Target: alpha-ribazole phosphatase, MEIYLIRHTTPRVPTGTCYGVTDLDVADSFLEESAMIKKLLPNQLFKIYTSPLQRCAKLATHIFDQPLITDKRLVELDFGEWEMRAWDDISPQEMEPWMQDWVTQSPPGGESYQALYNRTVDIFQEVMSRNEDAIIIAHGGVIRAIIAYVQQIPLKDSFQMKLPYGGIIRLQFERGKVDILPIFPKE

Starting minibinder: MEEVVRIGRLVFVFIPDEPKGKTLLVKRLEPDEEFDEDDPEGNYETLPLDKETGDAAFTFLKEIMK

In silico complex, binder last:
Amino acid sequence: MEIYLIRHTTPRVPTGTCYGVTDLDVADSFLEESAMIKKLLPNQLFKIYTSPLQRCAKLATHIFDQPLITDKRLVELDFGEWEMRAWDDISPQEMEPWMQDWVTQSPPGGESYQALYNRTVDIFQEVMSRNEDAIIIAHGGVIRAIIAYVQQIPLKDSFQMKLPYGGIIRLQFERGKVDILPIFPKE
Amino acid sequence: MEEVVRIGRLVFVFIPDEPKGKTLLVKRLEPDEEFDEDDPEGNYETLPLDKETGDAAFTFLKEIMK
Repeated sequence: MEIYLIRHTTPRVPTGTCYGVTDLDVADSFLEESAMIKKLLPNQLFKIYTSPLQRCAKLATHIFDQPLITDKRLVELDFGEWEMRAWDDISPQEMEPWMQDWVTQSPPGGESYQALYNRTVDIFQEVMSRNEDAIIIAHGGVIRAIIAYVQQIPLKDSFQMKLPYGGIIRLQFERGKVDILPIFPKE
Repeated sequence: MEEVVRIGRLVFVFIPDEPKGKTLLVKRLEPDEEFDEDDPEGNYETLPLDKETGDAAFTFLKEIMK
């Protein structure tokens, strides 16, 4: 069984802006980024899962001509009151509790990374239980949570793997083992 | 060895605090304030971190706040 994890394309947002659940549109590079992603995917049948946020859903609709399974458990981290603020506009004092333990602490009015992990693993276990080749189009935090689950590593260490916009991770499950292969578009 | 992450006017400086881990220094630069990565001076908020948390935090900040 093969599962491909795809991070959405570049969102239309200023560099250095905090966002997660904010439903940002795609950037002007969307068609070029989508074409590169499509080239890297094998020509086979997949069950297609997507986050409902438009930066994921537009990608899924654009590159696949088939029914999509939209699931809200694939949405990015809710940064709460920090959503759409520049990172450098959030005071060190506001960030300090979260910085000590960003896994279990949440941004004010938001969700913890542990909560994101729990809902992500819930949907990912359902996808695996179908034992069908699948594509999951989602977000950086969601994909890192899946990788942490699959590799059985602590969630706090899930940011070690680089994952650019339009990045693809292939998971191949065989005989109780998983092979993880990063597949990135050319620049 | 110091490790620095800068995002706009936010500066994070990771100072080794052997044997226990790292000390995280955090400040927000004033709009016209110059910053030297090789000699980070000034007043910082201080957050002591254990080694595992300190190493993970450095990687996390570099990835999440690009």

The structures described here were modeled, so every effect on binding is a prediction rather than a measurement.

## Variant 1: T53S/I64A

With T53S/I64A, predicted affinity fell. Both binder positions lie in the helix, where T53 had grazed target Q100 and I64 had packed against target F79 and F159. The variant could not be placed with confidence. Shortening I64 may have removed useful hydrophobic surface, although the two changes were not separated. The starting design remained the parent.

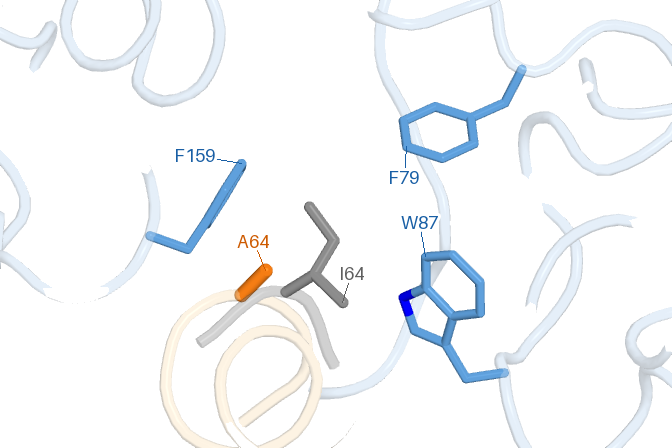
I64A beside target F79, W87 and F159, with the old side chain in gray, the new one in orange and target residues in blue. Here and below, any dashes link polar atoms that lie close in one sampled model; some don't hold up in repeat predictions, and the text doesn't count them.

## Variant 2: M65F

M65F left computed binding about level. Near the end of the binder helix, methionine had reached target W87, M95 and W98. Phenylalanine kept only W87, while binder I64 shifted from target F79 to W87. A rigid hydrophobic ring seemed acceptable here but offered no advantage, and the parent was kept.

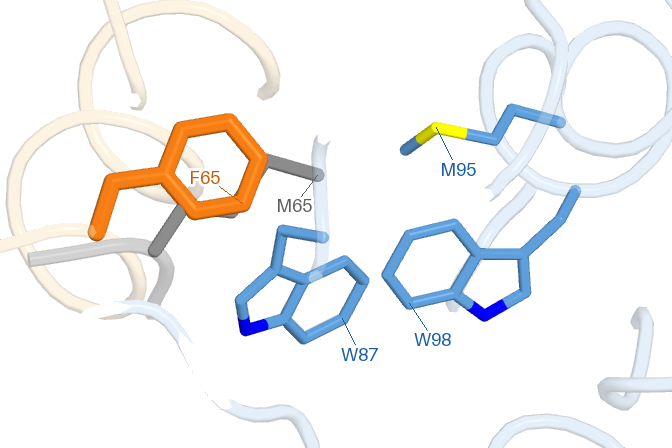
M65F with target W87, M95 and W98.

## Variant 3: I7T/T59A

I7T/T59A was a better predicted binder and became the parent. In the binder's first strand, I7 had only brushed target W87 and D88, whereas T7 packed against W87. In the helix, A59 preserved the contact with target F159 and added Q160.

Elsewhere, binder E63 gained a salt bridge to target R7, and binder I64 gained packing and a backbone hydrogen bond with target W87. Binder L61 and M65 lost target M99 and M95, respectively. Smaller side chains may have let the helix settle more favorably, but neither change can be credited alone.

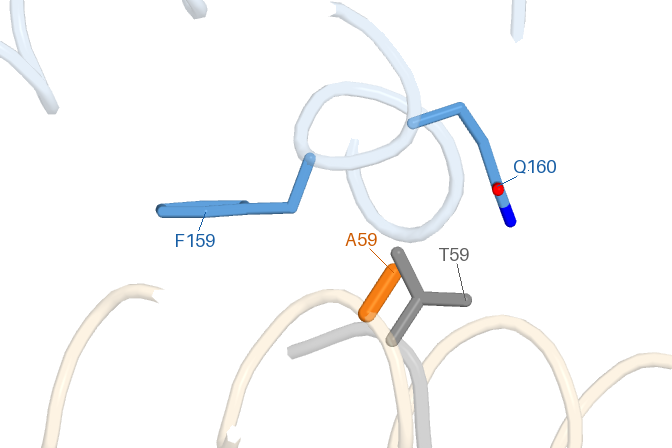
T59A with target F159 and Q160.

## Variant 4: E45T

Predicted affinity rose with E45T. In the binder's fourth strand, glutamate had contacted target P92 and hydrogen-bonded to Q93, but it also lay near the like charge of target E96. Threonine kept the hydrogen bond and packed against E96. The likely benefit was relief of repulsion without loss of the polar contact. T45 was carried forward.

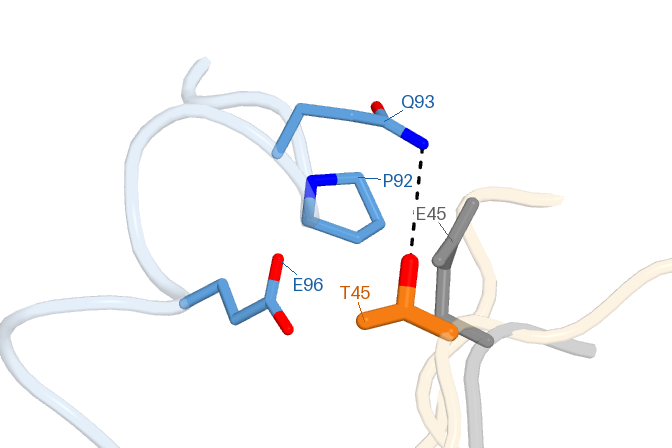
E45T with target P92, Q93 and E96.

## Variant 5: G8M

G8M sent computed binding sharply down and was discarded. The glycine, in a binder loop, had made only glancing contact with target D88, and the variant had no reliable bound arrangement. Glycine permits backbone angles that other residues resist, so methionine may have strained the loop or crowded the target.

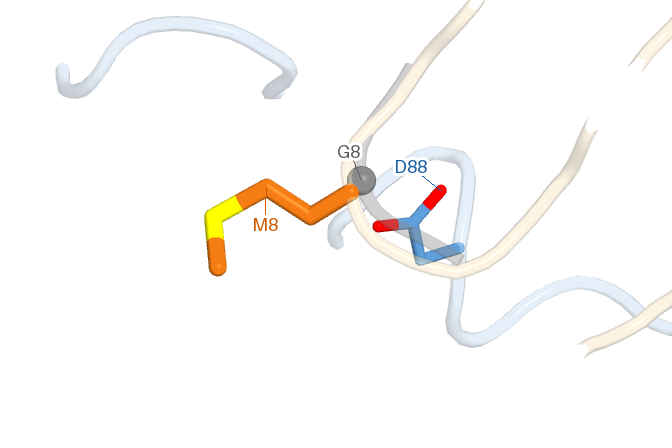
G8M next to target D88.

## Variant 6: R9N/M65Y

R9N/M65Y was a much poorer predicted binder, and the parent stood. Binder loop residue R9 had hydrogen-bonded through its backbone to target D88, and binder M65 had rested on target W87. The variant's position on the target was uncertain. Since phenylalanine had been tolerated at 65 in an earlier parent, tyrosine's hydroxyl or the asparagine at 9 was a likelier cause than the ring itself.

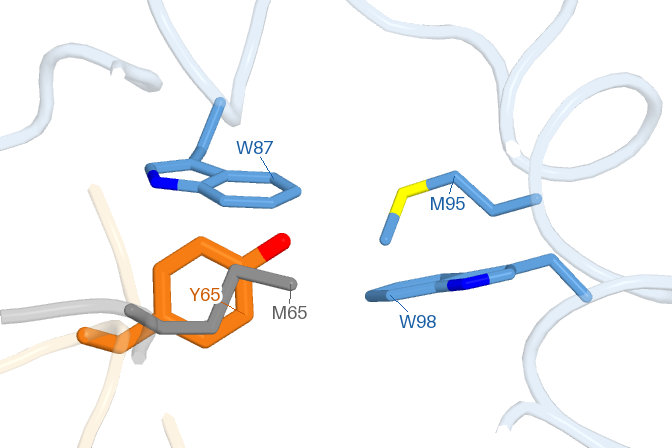
M65Y with target W87, M95 and W98.

## Variant 7: P48N/A57L

Predicted affinity increased with P48N/A57L, which became the parent. Binder position 48, in the fourth strand, had no stable target contact as either residue. Helix position 57 packed against target W102 both before and after, while binder R28 lost its contact with target P92. Leucine may have covered the tryptophan more fully, or replacing proline may have eased the strand; the contacts did not settle the question.

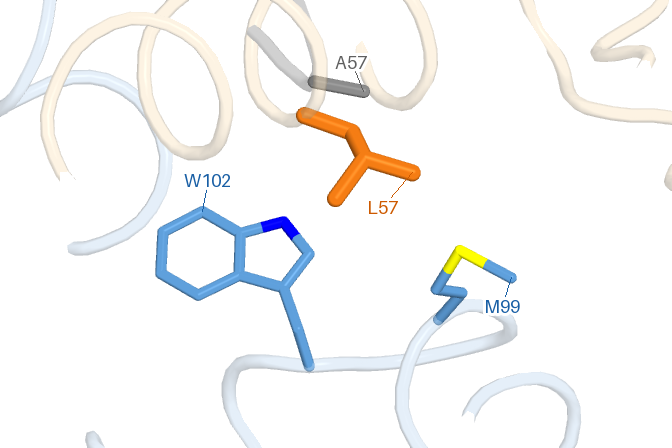
A57L with target M99 and W102.

## Variant 8: L10M/E63K

For L10M/E63K, predicted affinity fell steeply, and no trustworthy complex emerged. L10, in the binder's second strand, had lain against target D88, P92 and M95. E63, in the helix, had formed salt bridges with target R7 and R144 and touched F159. Placing a positive lysine by two arginines was the more obvious liability, though L10M may have contributed. Neither change was kept.

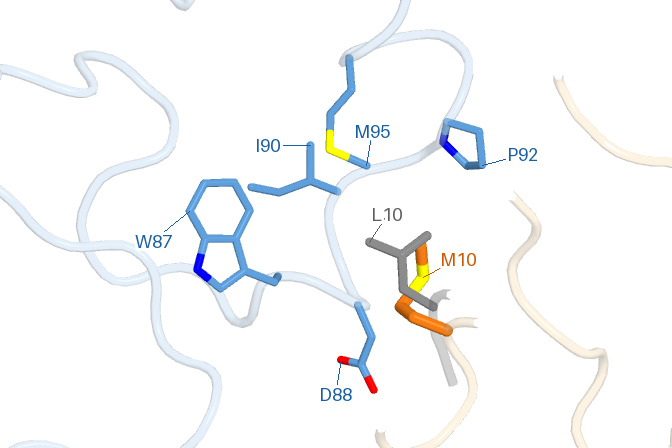
L10M, overlaid on the parent's pose, with target W87, D88, I90, P92 and M95.

## Variant 9: L49M/F60D

Computed binding went far down with L49M/F60D, leaving the parent in place. Binder L49, in the fourth strand, had scarcely reached target Q100, but helix residue F60 had nestled among target W98, W102 and F159. The variant lacked a well-defined binding mode. Burying a small, charged aspartate in that aromatic pocket would probably be costly, although it was not tested alone.

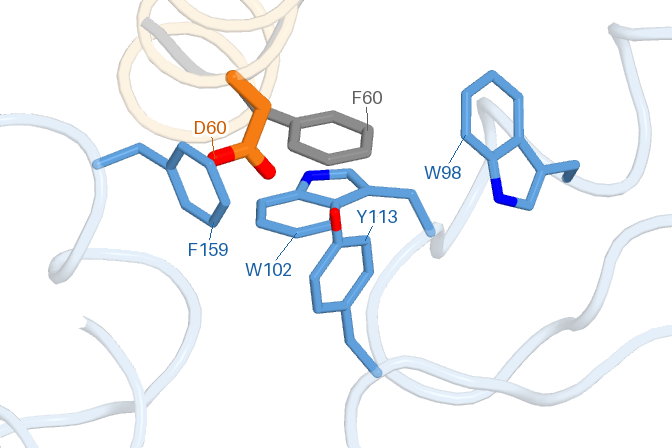
F60D, overlaid on the parent's pose, with target W98, W102, Y113 and F159.

## Variant 10: R28L/F60V

R28L/F60V lowered predicted affinity greatly and was set aside. R28, in the binder's third strand, had hydrogen-bonded to the backbone of target D89, which a leucine side chain cannot do. At binder position 60, valine is hydrophobic but short, and its branching is unfavorable in helices. Either change could explain why no dependable pose was found.

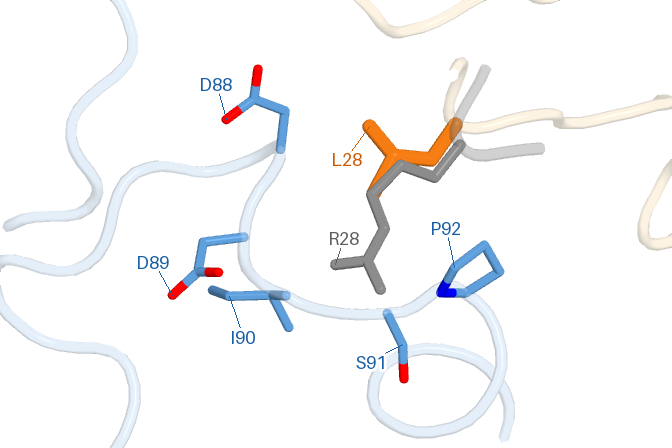
R28L, overlaid on the parent's pose, with target D88, D89, I90, S91 and P92.

## Variant 11: T53Q

With T53Q, computed binding went up, and the variant became the parent. Neither residue at this binder helix position held a consistent contact with the target, so the interface did not explain the gain. Glutamine favors helices more than threonine does and may have steadied the fold.

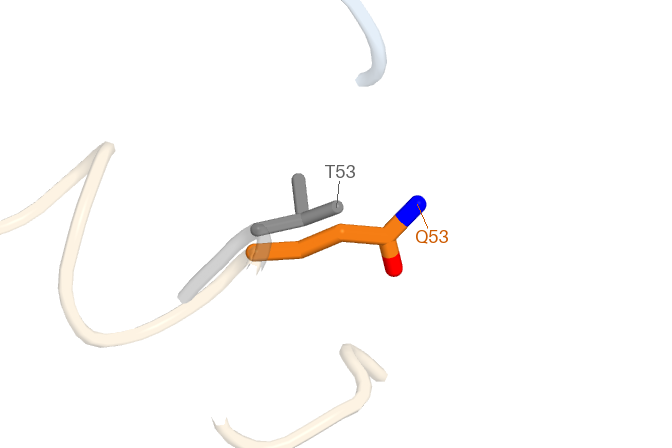
T53Q, with no target residue near enough to be drawn.

## Variant 12: M65R

Predicted affinity decreased markedly with M65R. The binder's new arginine still packed against target W87 and added a salt bridge to D88, and binder R9 and L57 also gained contacts. However, binder T7, L10 and F12 lost their packing against target W87, D88 and M95, respectively. The charge apparently rearranged the neighboring interface at a cost the salt bridge could not repay. M65 was retained.

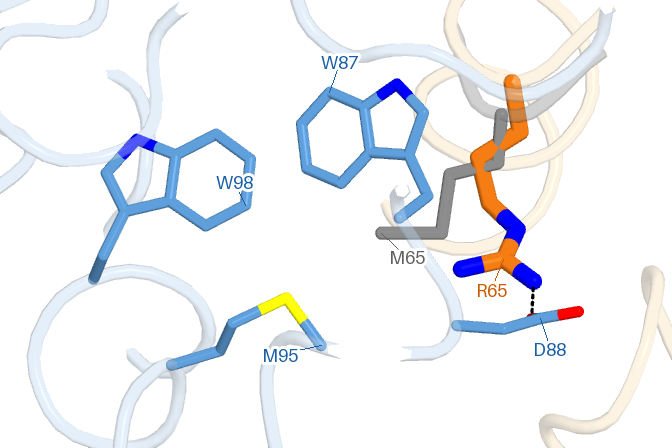
M65R with target W87, D88, M95 and W98.

## Variant 13: F60W

F60W was a poorer predicted binder than the parent, which was kept. Tryptophan contacted the same target residues as phenylalanine, W98, W102 and F159, and binder L10 gained target W87. These contacts did not account for the decline, but the larger ring may have fitted the pocket less comfortably.

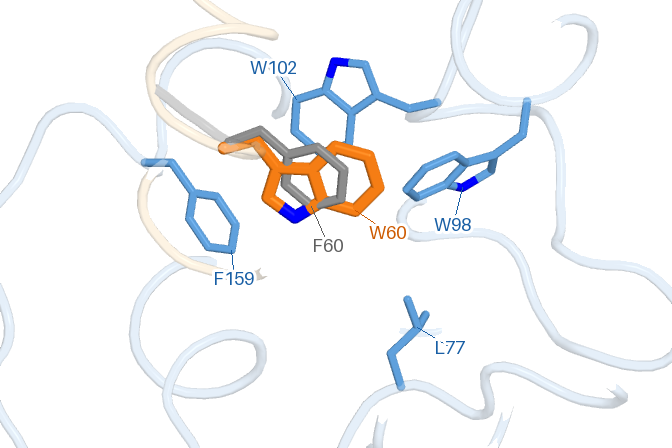
F60W with target L77, W98, W102 and F159.

## Variant 14: E52P/F60M

Predicted affinity barely moved with E52P/F60M, so the parent stayed. In the binder helix, position 52 only skimmed target K156 as either residue. M60 kept the contacts with target W98, W102 and F159, while binder L57 gained target M99 and binder I64 gained target F159. Unless the changes offset each other, the pocket appeared to accept a flexible hydrophobic side chain of roughly phenylalanine's size.

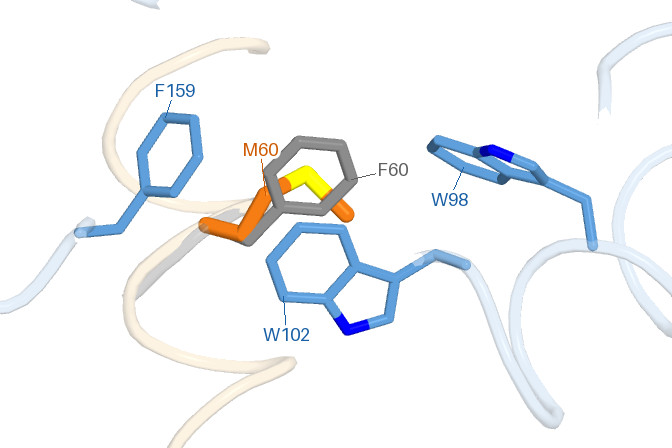
F60M with target W98, W102 and F159.

## Variant 15: R9G/A56I

Computed binding went down with R9G/A56I, and neither change was adopted. Binder G9 preserved the backbone hydrogen bond to target D88, and I56 packed against target K156 as alanine had. Binder R28 traded packing on target S91 for a hydrogen bond to the I90 backbone, and binder F60 reached target Y113. Meanwhile, binder L57 and A59 lost target W102 and F159, respectively. Bulkier isoleucine may have displaced the helix, though a more flexible loop could also have mattered.

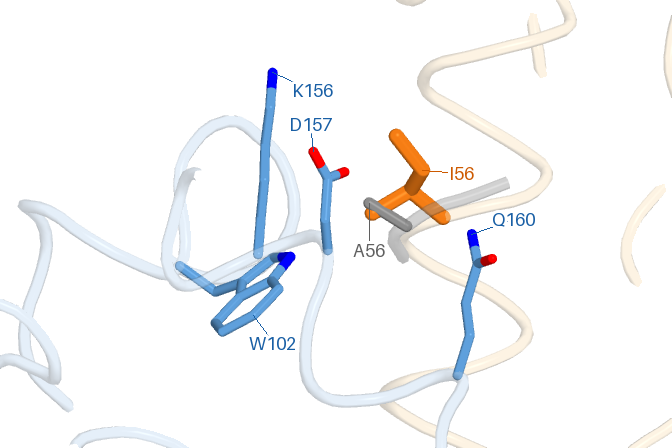
A56I with target W102, K156, D157 and Q160.

## What the predictions favor

The best design was variant 11, which carried I7T/E45T/P48N/T53Q/A57L/T59A. It had a confidently modeled interface and far higher predicted affinity than the starting design.

Final sequence: MEEVVRTGRLVFVFIPDEPKGKTLLVKRLEPDEEFDEDDPEGNYTTLNLDKEQGDALFAFLKEIMK

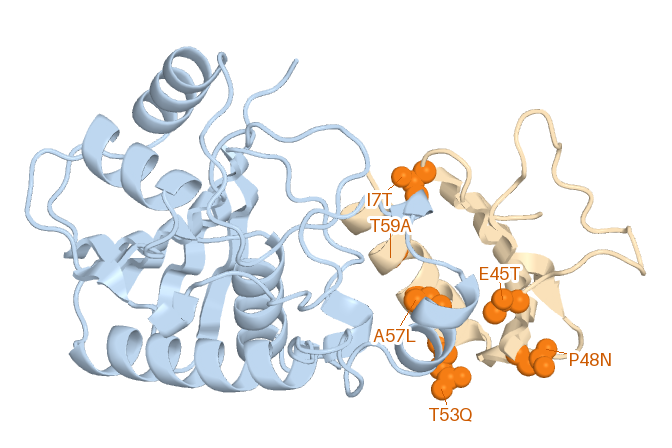
The final complex, with the target in pale blue, the binder in pale orange and side chains that differ from the start as orange spheres.

The predictions favor a hydrophobic binder helix against the target's aromatic residues. Binder position 60 suits phenylalanine, or possibly methionine, among target W98, W102 and F159. Binder L57 covers target W102, while binder I64 and M65 meet target W87. Small residues at 56 and 59 and a helix-friendly glutamine at 53 accompany them. On the binder's strands, T7 meets target W87, and L10, F12, V26 and L47 cover the target surface around P92, M95 and M99.

The favored polar features are binder E63 facing target R7 and R144, binder R28 bonding to the backbone of target D88 and D89, and neutral binder T45 beside target E96. The binder loop suits glycine at 8, next to the backbone bond from position 9 to target D88.

The predictions argue against methionine at binder position 8, glutamate at 45, tryptophan at 60 and arginine at 65. Less certainly, because they appeared only in paired changes, they also disfavor isoleucine at 56, aspartate or valine at 60, lysine at 63 and alanine at 64.